The target is an anti-sigma factor antagonist from Pseudonocardiaceae.

Target sequence: MTAADVVVHAQGSTIEIRLSGEIDLSNSDAVREKIFASISNHLVAVTLDLSEVSYIDSAGLRVLFALTERLRLLQTKCTMIAPPGSPTRRVLEMTGMNSVAELKP

Starting nanobody (VHH), numbered sequentially along the chain: EVQLVESGGGLVQPGGSLTLSCAASGFTVSDYLIAWYRQAPGKKRELVAFIDDDGFTRYMDSVKGRFTISRDNAKNSVYLQMNSLRAEDTAVYYCAALDLDRDRFSWGQGTLVTVSS

Here is the predicted structure of the unmutated complex.
Amino acid sequence: MTAADVVVHAQGSTIEIRLSGEIDLSNSDAVREKIFASISNHLVAVTLDLSEVSYIDSAGLRVLFALTERLRLLQTKCTMIAPPGSPTRRVLEMTGMNSVAELKP
Amino acid sequence: EVQLVESGGGLVQPGGSLTLSCAASGFTVSDYLIAWYRQAPGKKRELVAFIDDDGFTRYMDSVKGRFTISRDNAKNSVYLQMNSLRAEDTAVYYCAALDLDRDRFSWGQGTLVTVSS
């Protein structure tokens, strides 16, 4: 199984979720479960920090799009941190993630 | 050598339909995320729709419900069915294969769609 870490820091009605490592088909279900376990109906904002993600494939992208859809239904703001020029940032932009989440450096 | 060749563009009246084809060679389309983009005159190239290696699809809001992306693995091709066409759909349509493993993108040369009465 490809290695990835999910670390959640909650502060009131907001949370920050930091992903690190590689996200692919072998671990995407586990990553999805950890992320979604931290999402509750009282949150006003979620920040997903992808700055330490070294690789993400289409399975990983599906997790991120699923998160954006869940947060949209909960009327919760979604922000994703991805460094400019990184492969992760490029993939998010090419697949239209900026239309459903706020992308930050 | 990886190649993508678009076809199926043309002149169509508003409300009409077209099917765009993206024929791939040098790789297997089901191994990659395949996307359609379009670029209208004077505008930036924008994502229209994509289909990933598992068959998951996504559409930009302005085409959702009117456009359908599909894949035919036997023909190693991806299609964009465009229905209820509007003048604002006029653009050159490009298909692209996104090789996420190598952070590489391959583009076709484009096919022109003109929607005019």
């Amino acid at each position: 199984m490809t290695a990835a870490d999910v670390v959640v820091h909650a502060q009131g009605s907001t949370i920050e979720i930091r992903l690190s490592g590689e996200i692919d088909l072998s671990n995407s279900d586990a990553v999805r479960e950890k992320i979604f376990a931290s999402i509750s109906n009282h949150l006003v904002a979620v920040t997903l920090d992808l700055s330490e993600v070294s690789y993400i494939d289409s399975a990983g992208l599906r997790v991120l799009f699923a998160l954006t859809e869940r947060l949209r239904l909960l009327q919760t703001k979604c922000t994703m941190i991805a460094p400019p020029g990184s492969p992760t940032r490029r993939v998010l932009e090419m697949t239209g993630m900026n239309s459903v989440a706020e992308l930050k450096p | 050598e990886v190649q993508l060749v678009e076809s199926g563009g043309g002149l169509v009246q508003p409300g009409g339909s077209l099917t765009l084809s993206c024929a791939a060679s040098g790789f297997t389309v089901s191994d990659y995320l395949i996307a359609w983009y379009r670029q209208a005159p004077g505008k930036k190239r924008e994502l229209v729709a994509f289909i990933d290696d598992d068959g998951f699809t996504r559409y930009m809001d302005s085409v959702k419900g009117r456009f359908t992306i599909s894949r035919d693995n036997a023909k190693n091709s991806v299609y964009l069915q465009m229905n209820s066409l509007r003048a604002e759909d006029t653009a050159v349509y490009y298909c692209a294969a996104l090789d996420l493993d190598r952070d590489r993108f391959s583009w076709g040369q484009g096919t022109l769609v003109t929607v005019s009465s």

All structures and effects described here come from computation, not from experiment.

The first trial makes the mutation Asp53Gln in the binder's CDR2, where the aspartate forms a hydrogen bond with target Ser58. The variant scores about level with the starting design, and Asp53 stays. Glutamine makes the same bond, which suggests that this contact needs neither a negative charge nor an exact side-chain length.

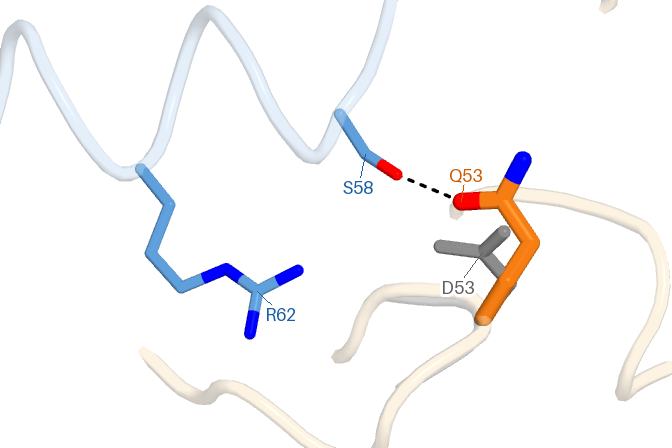
Asp53Gln beside target Ser58 and Arg62, with the old side chain in gray, the new one in orange and target residues in blue. The close-ups each come from a single predicted structure, whose polar contacts are dashed; the text follows the consensus of the predictions, so the two can differ.

Leu100Met changes a CDR3 residue that rests against target Asp57 and Val91. It too scores much the same as the start and is not kept. Methionine holds both contacts and also reaches target Ser58, so a flexible hydrophobic chain of similar bulk seems able to stand in for leucine.

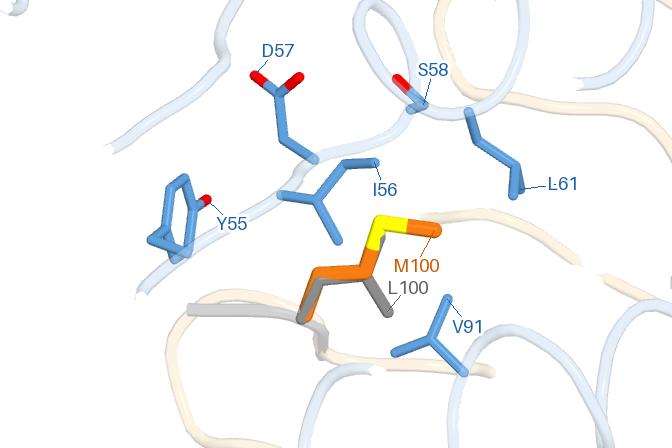
Leu100Met, with target residues including Asp57, Ser58 and Val91.

Next door in CDR3, Asp101Arg reverses the charge of a residue that is hydrogen-bonded to target Tyr55. This variant scores above the start and becomes the best design so far. The arginine gives up the hydrogen bond and lies against the tyrosine instead. Its long chain and flat guanidinium group suit an aromatic neighbor, and a positive charge is probably more welcome than a negative one near target Glu22.

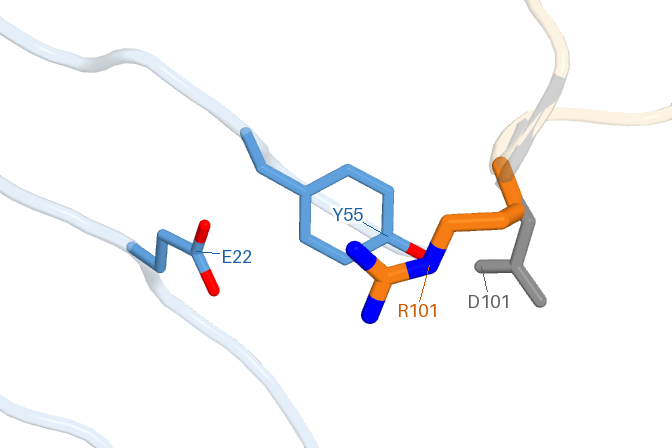
Asp101Arg next to target Glu22 and Tyr55.

Arg101Gln replaces that arginine, in contact with target Tyr55, with a neutral amide. The result scores below the best design so far. Glutamine still touches the tyrosine, so the loss may come from the missing charge or the shorter reach.

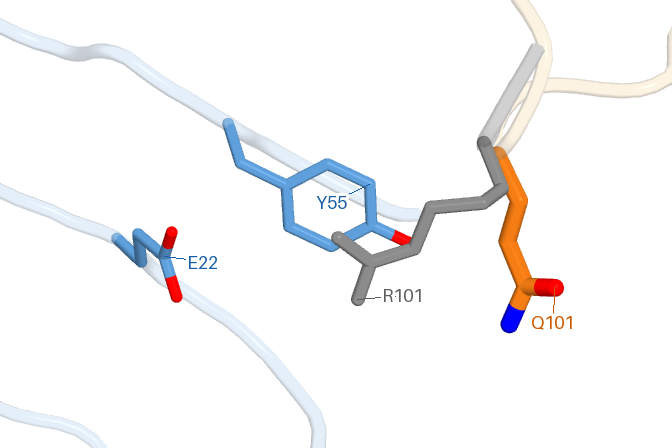
Arg101Gln, shown with target Glu22 and Tyr55.

Arg101Asn puts a smaller amide in place of the same arginine beside target Tyr55. It also scores below the arginine design, and Arg101 is retained. Asparagine both touches the tyrosine and forms a hydrogen bond with it. Restoring that bond apparently does not make up for losing a long, positively charged side chain.

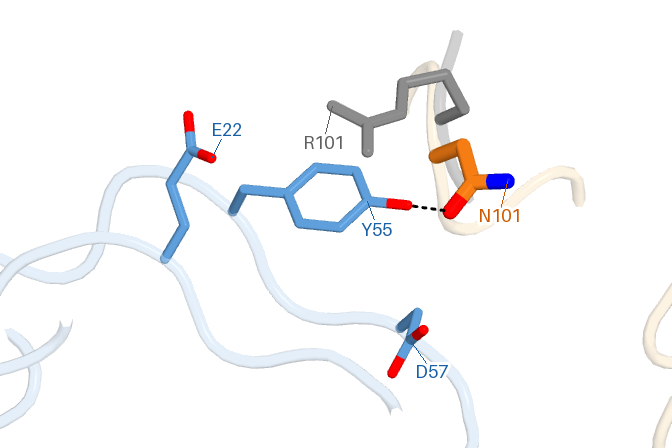
Arg101Asn near target Glu22, Tyr55 and Asp57.

The next trial, Leu100Val, shortens the binder side chain that meets target Asp57 and Val91. The variant scores far below the best design so far. The prediction cannot place this nanobody on the target with confidence, so there are no new contacts to interpret. One possibility is that valine, shorter and branched close to the backbone, cannot fill the space that leucine and methionine occupy.

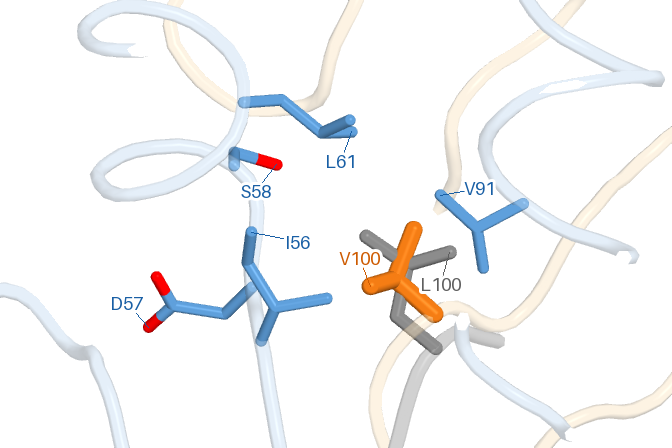
Leu100Val, with target Asp57, Leu61 and Val91 among the residues drawn.

Phe105Leu removes a CDR3 aromatic ring that lies against target Arg90 and Met94. This mutation scores below the best design so far and is dropped. Leucine keeps the contact with Met94 but not the one with Arg90, and the binder's framework Trp107 also loses touch with Met94. The ring probably spans the two target side chains and helps organize the binder residues around the methionine.

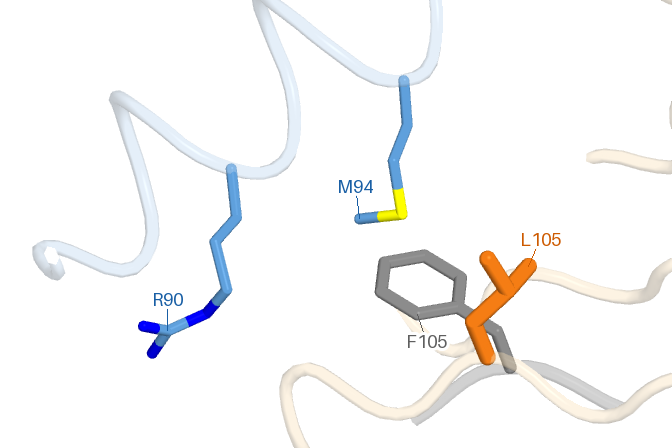
Phe105Leu alongside target Arg90 and Met94.

Asp103Asn neutralizes a CDR3 residue that, in the best design so far, touches target Pro87 and forms a salt bridge with target Arg90. The variant scores far above that design and replaces it, so Asn103 is carried forward with Arg101. Asparagine stays against Pro87 and adds a hydrogen bond to its backbone, while both the side chain and the backbone of Asn103 form hydrogen bonds with Arg90. The likely reason is that an amide can donate a hydrogen bond to a backbone carbonyl, which a charged aspartate cannot do. Here that appears to be worth more than the salt bridge.

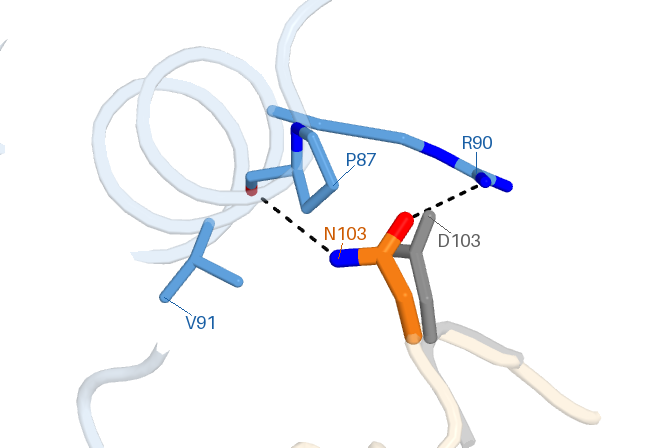
Asp103Asn with target Pro87, Arg90 and Val91.

Arg101His returns to the binder's arginine, which in the current model forms a salt bridge with target Glu22 as well as leaning on target Tyr55. Histidine scores below arginine. It keeps the tyrosine contact but loses the salt bridge, as might be expected of a shorter, mostly uncharged side chain. This fits the glutamine and asparagine results: contact with Tyr55 alone does not seem to account for arginine's advantage.

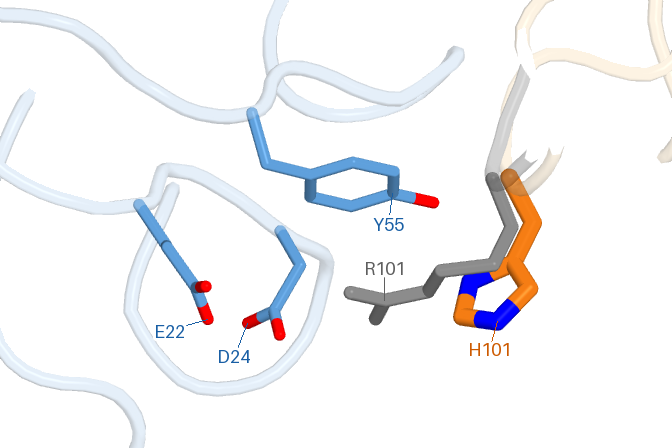
Arg101His near target Glu22, Asp24 and Tyr55.

Asn103Tyr puts a large aromatic residue where the binder's asparagine is hydrogen-bonded to target Arg90 and to the backbone of target Pro87. It scores below the best design so far, and Asn103 stays. Tyrosine touches both target residues but makes none of those bonds, suggesting that well-placed polar groups matter more here than bulk.

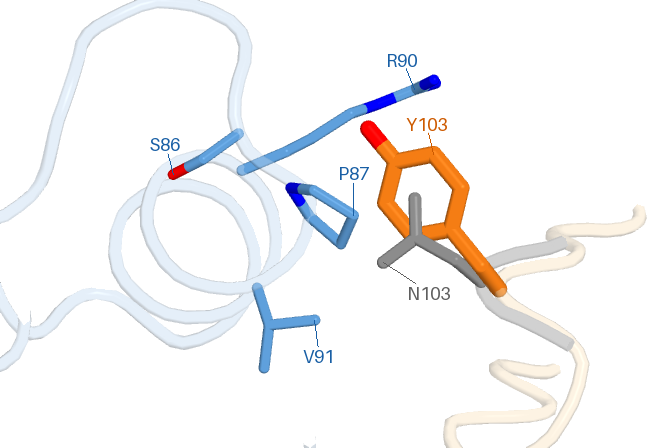
Asn103Tyr beside target Ser86, Pro87, Arg90 and Val91.

In CDR2, Phe56Asp exchanges a ring that rests on target Arg62 for a short acidic side chain. The variant scores below the best design so far. Aspartate still touches Arg62 but forms no salt bridge with it, and binder Leu100 loses a contact with target Ser58. An opposite charge seems a poor substitute for a broad surface against this arginine, perhaps because binder Asp54 already supplies an acid close by.

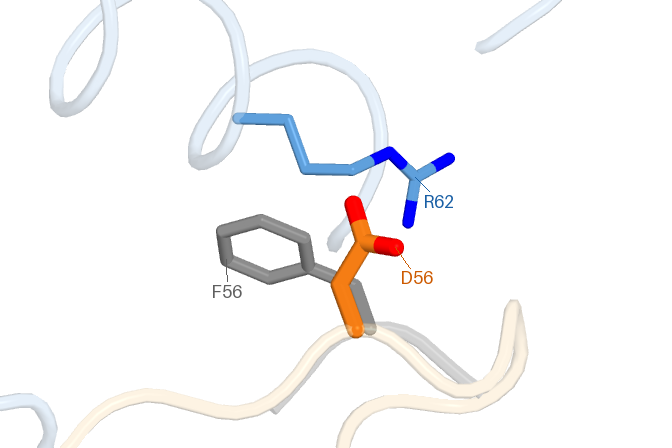
Phe56Asp next to target Arg62.

Leu100Phe enlarges the CDR3 leucine, which at this stage contacts target Asp57, Ser58 and Val91. The two designs score about the same, so leucine remains. Phenylalanine keeps those contacts and extends to target Tyr55 and Leu61, while binder Leu98 picks up a contact with Val91. The position evidently has room for a ring, though the contacts do not explain why the wider footprint brings no gain.

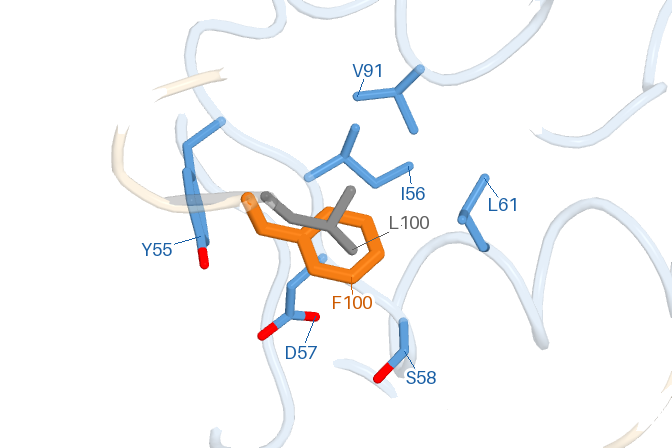
Leu100Phe among target Tyr55, Asp57, Ser58, Leu61 and Val91.

Phe56Trp gives a larger ring system to the CDR2 residue that sits against target Arg62. It scores above the best design so far, and Trp56 is carried forward with Arg101 and Asn103. Tryptophan covers target Leu61 and Phe65 in addition to Arg62. Nearby, binder Asp52 gains a hydrogen bond with target Ser58, and binder Asp54 loses its close packing with Arg62 but keeps its salt bridge. The gain probably comes from the indole covering more of the hydrophobic face of this helix, in line with the order of tryptophan, then phenylalanine, then aspartate.

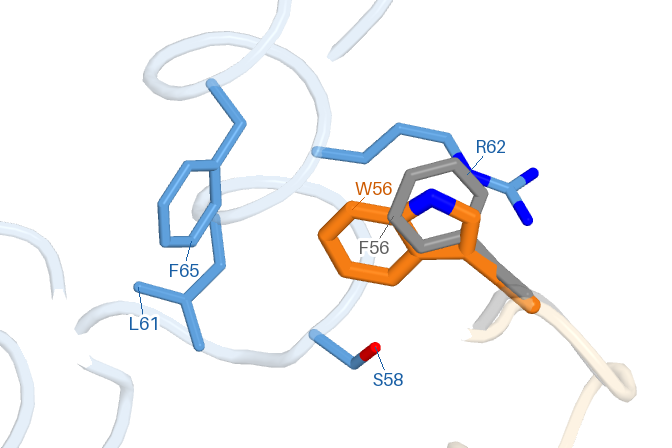
Phe56Trp with target Ser58, Leu61, Arg62 and Phe65.

Phe105Leu is tried again on this updated binder, whose phenylalanine still contacts target Arg90 and Met94. Once more, leucine scores below phenylalanine. It touches only Met94, and although binder Leu98 gains a contact with that methionine, binder Tyr37 and Trp107 no longer pack against it. A similar result in two backgrounds supports the idea that the ring helps hold this cluster together.

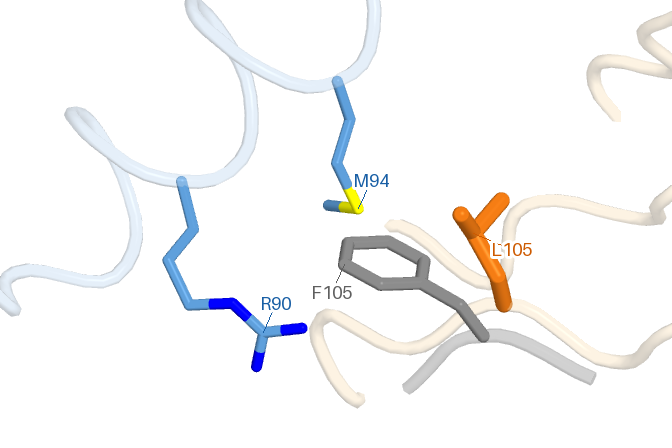
Phe105Leu, drawn with target Arg90 and Met94.

Asp52His alters the CDR2 aspartate that sits against target Ser58 and is hydrogen-bonded to it. The variant scores far below the best design so far. Histidine loses both interactions with the serine and touches target Leu61 instead, while binder Trp56 loses its own contact with Leu61. The ring may therefore both remove a polar anchor and crowd the tryptophan.

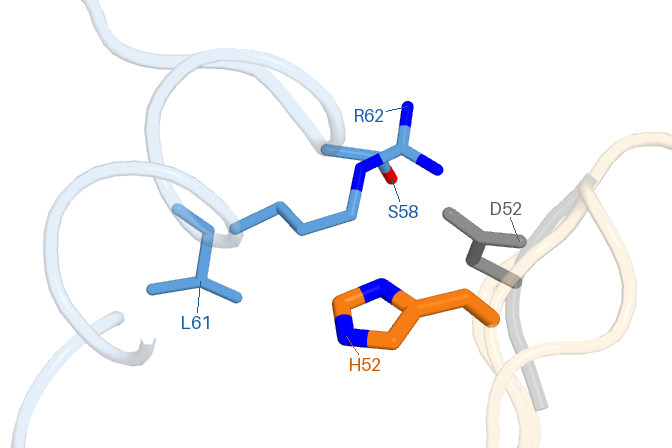
Asp52His near target Ser58, Leu61 and Arg62.

Asp52Trp replaces the same aspartate, the partner of target Ser58, with a still larger residue. This also scores far below the best design so far. Tryptophan touches target Asp57, Ser58, Leu61, Val91 and Thr95, but makes no hydrogen bond with the serine. Binder Leu33 gains contacts with target Met94 and Thr95, and binder Leu47 with Met94. However, binder Tyr37 and Asn103 lose their hydrogen bonds to the backbone of target Met94 and Pro87, respectively, and binder Leu100 parts from Val91. Such widespread changes suggest that the bulky residue shifts the whole nanobody, trading specific interactions for less useful ones.

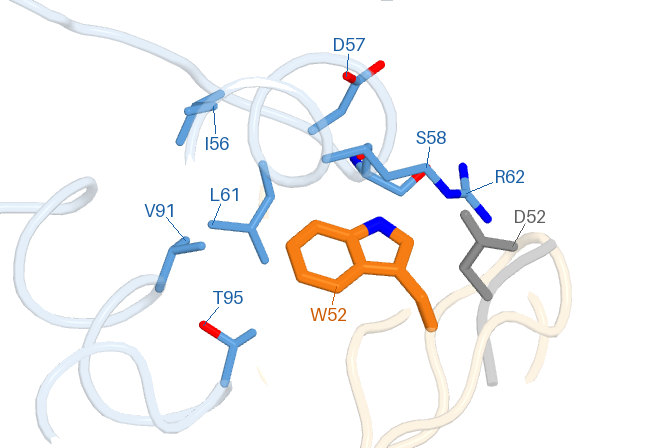
Asp52Trp, with target residues including Asp57, Ser58, Leu61, Val91 and Thr95.

The best design overall combines Phe56Trp, Asp101Arg and Asp103Asn. It scores far above the start, and its interface is predicted with confidence.

Its sequence is: EVQLVESGGGLVQPGGSLTLSCAASGFTVSDYLIAWYRQAPGKKRELVAFIDDDGWTRYMDSVKGRFTISRDNAKNSVYLQMNSLRAEDTAVYYCAALDLRRNRFSWGQGTLVTVSS

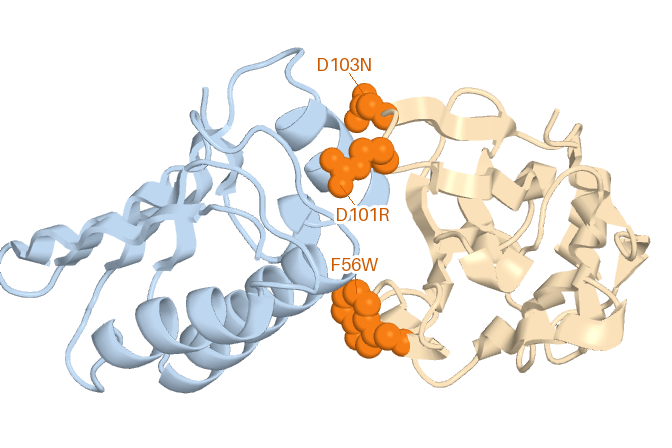
The whole final complex, with the target in pale blue, the binder in pale orange and the side chains that differ from the start as orange spheres.

Against this target, the predictions favor aromatic residues over two helical patches: a broad ring at binder position 56 against target Leu61, Arg62 and Phe65, and phenylalanine at 105 against target Arg90 and Met94. The binder's framework residues Tyr37 and Trp107 also meet Met94, though neither is varied here. Binder position 100 calls for a hydrophobic side chain long enough to reach target Asp57 and Val91, with leucine, methionine and phenylalanine about equal.

Among the binder's polar positions, the predictions favor arginine at 101, beside target Tyr55 and Glu22, and a small acidic residue at 52, beside target Ser58. At 103 they favor asparagine, whose hydrogen bond to the target's Pro87 backbone persists in the final model although its bonds to Arg90 do not. Position 53 accepts either aspartate or glutamine.

The binder changes to avoid, as predicted, are above all a bulky ring at 52 and valine at 100, followed by aspartate at 56, leucine at 105, shorter neutral or acidic residues at 101, and aspartate or tyrosine at 103. A wider spread of contacts does not by itself improve predicted binding, particularly when hydrogen bonds to the target's backbone are lost in exchange.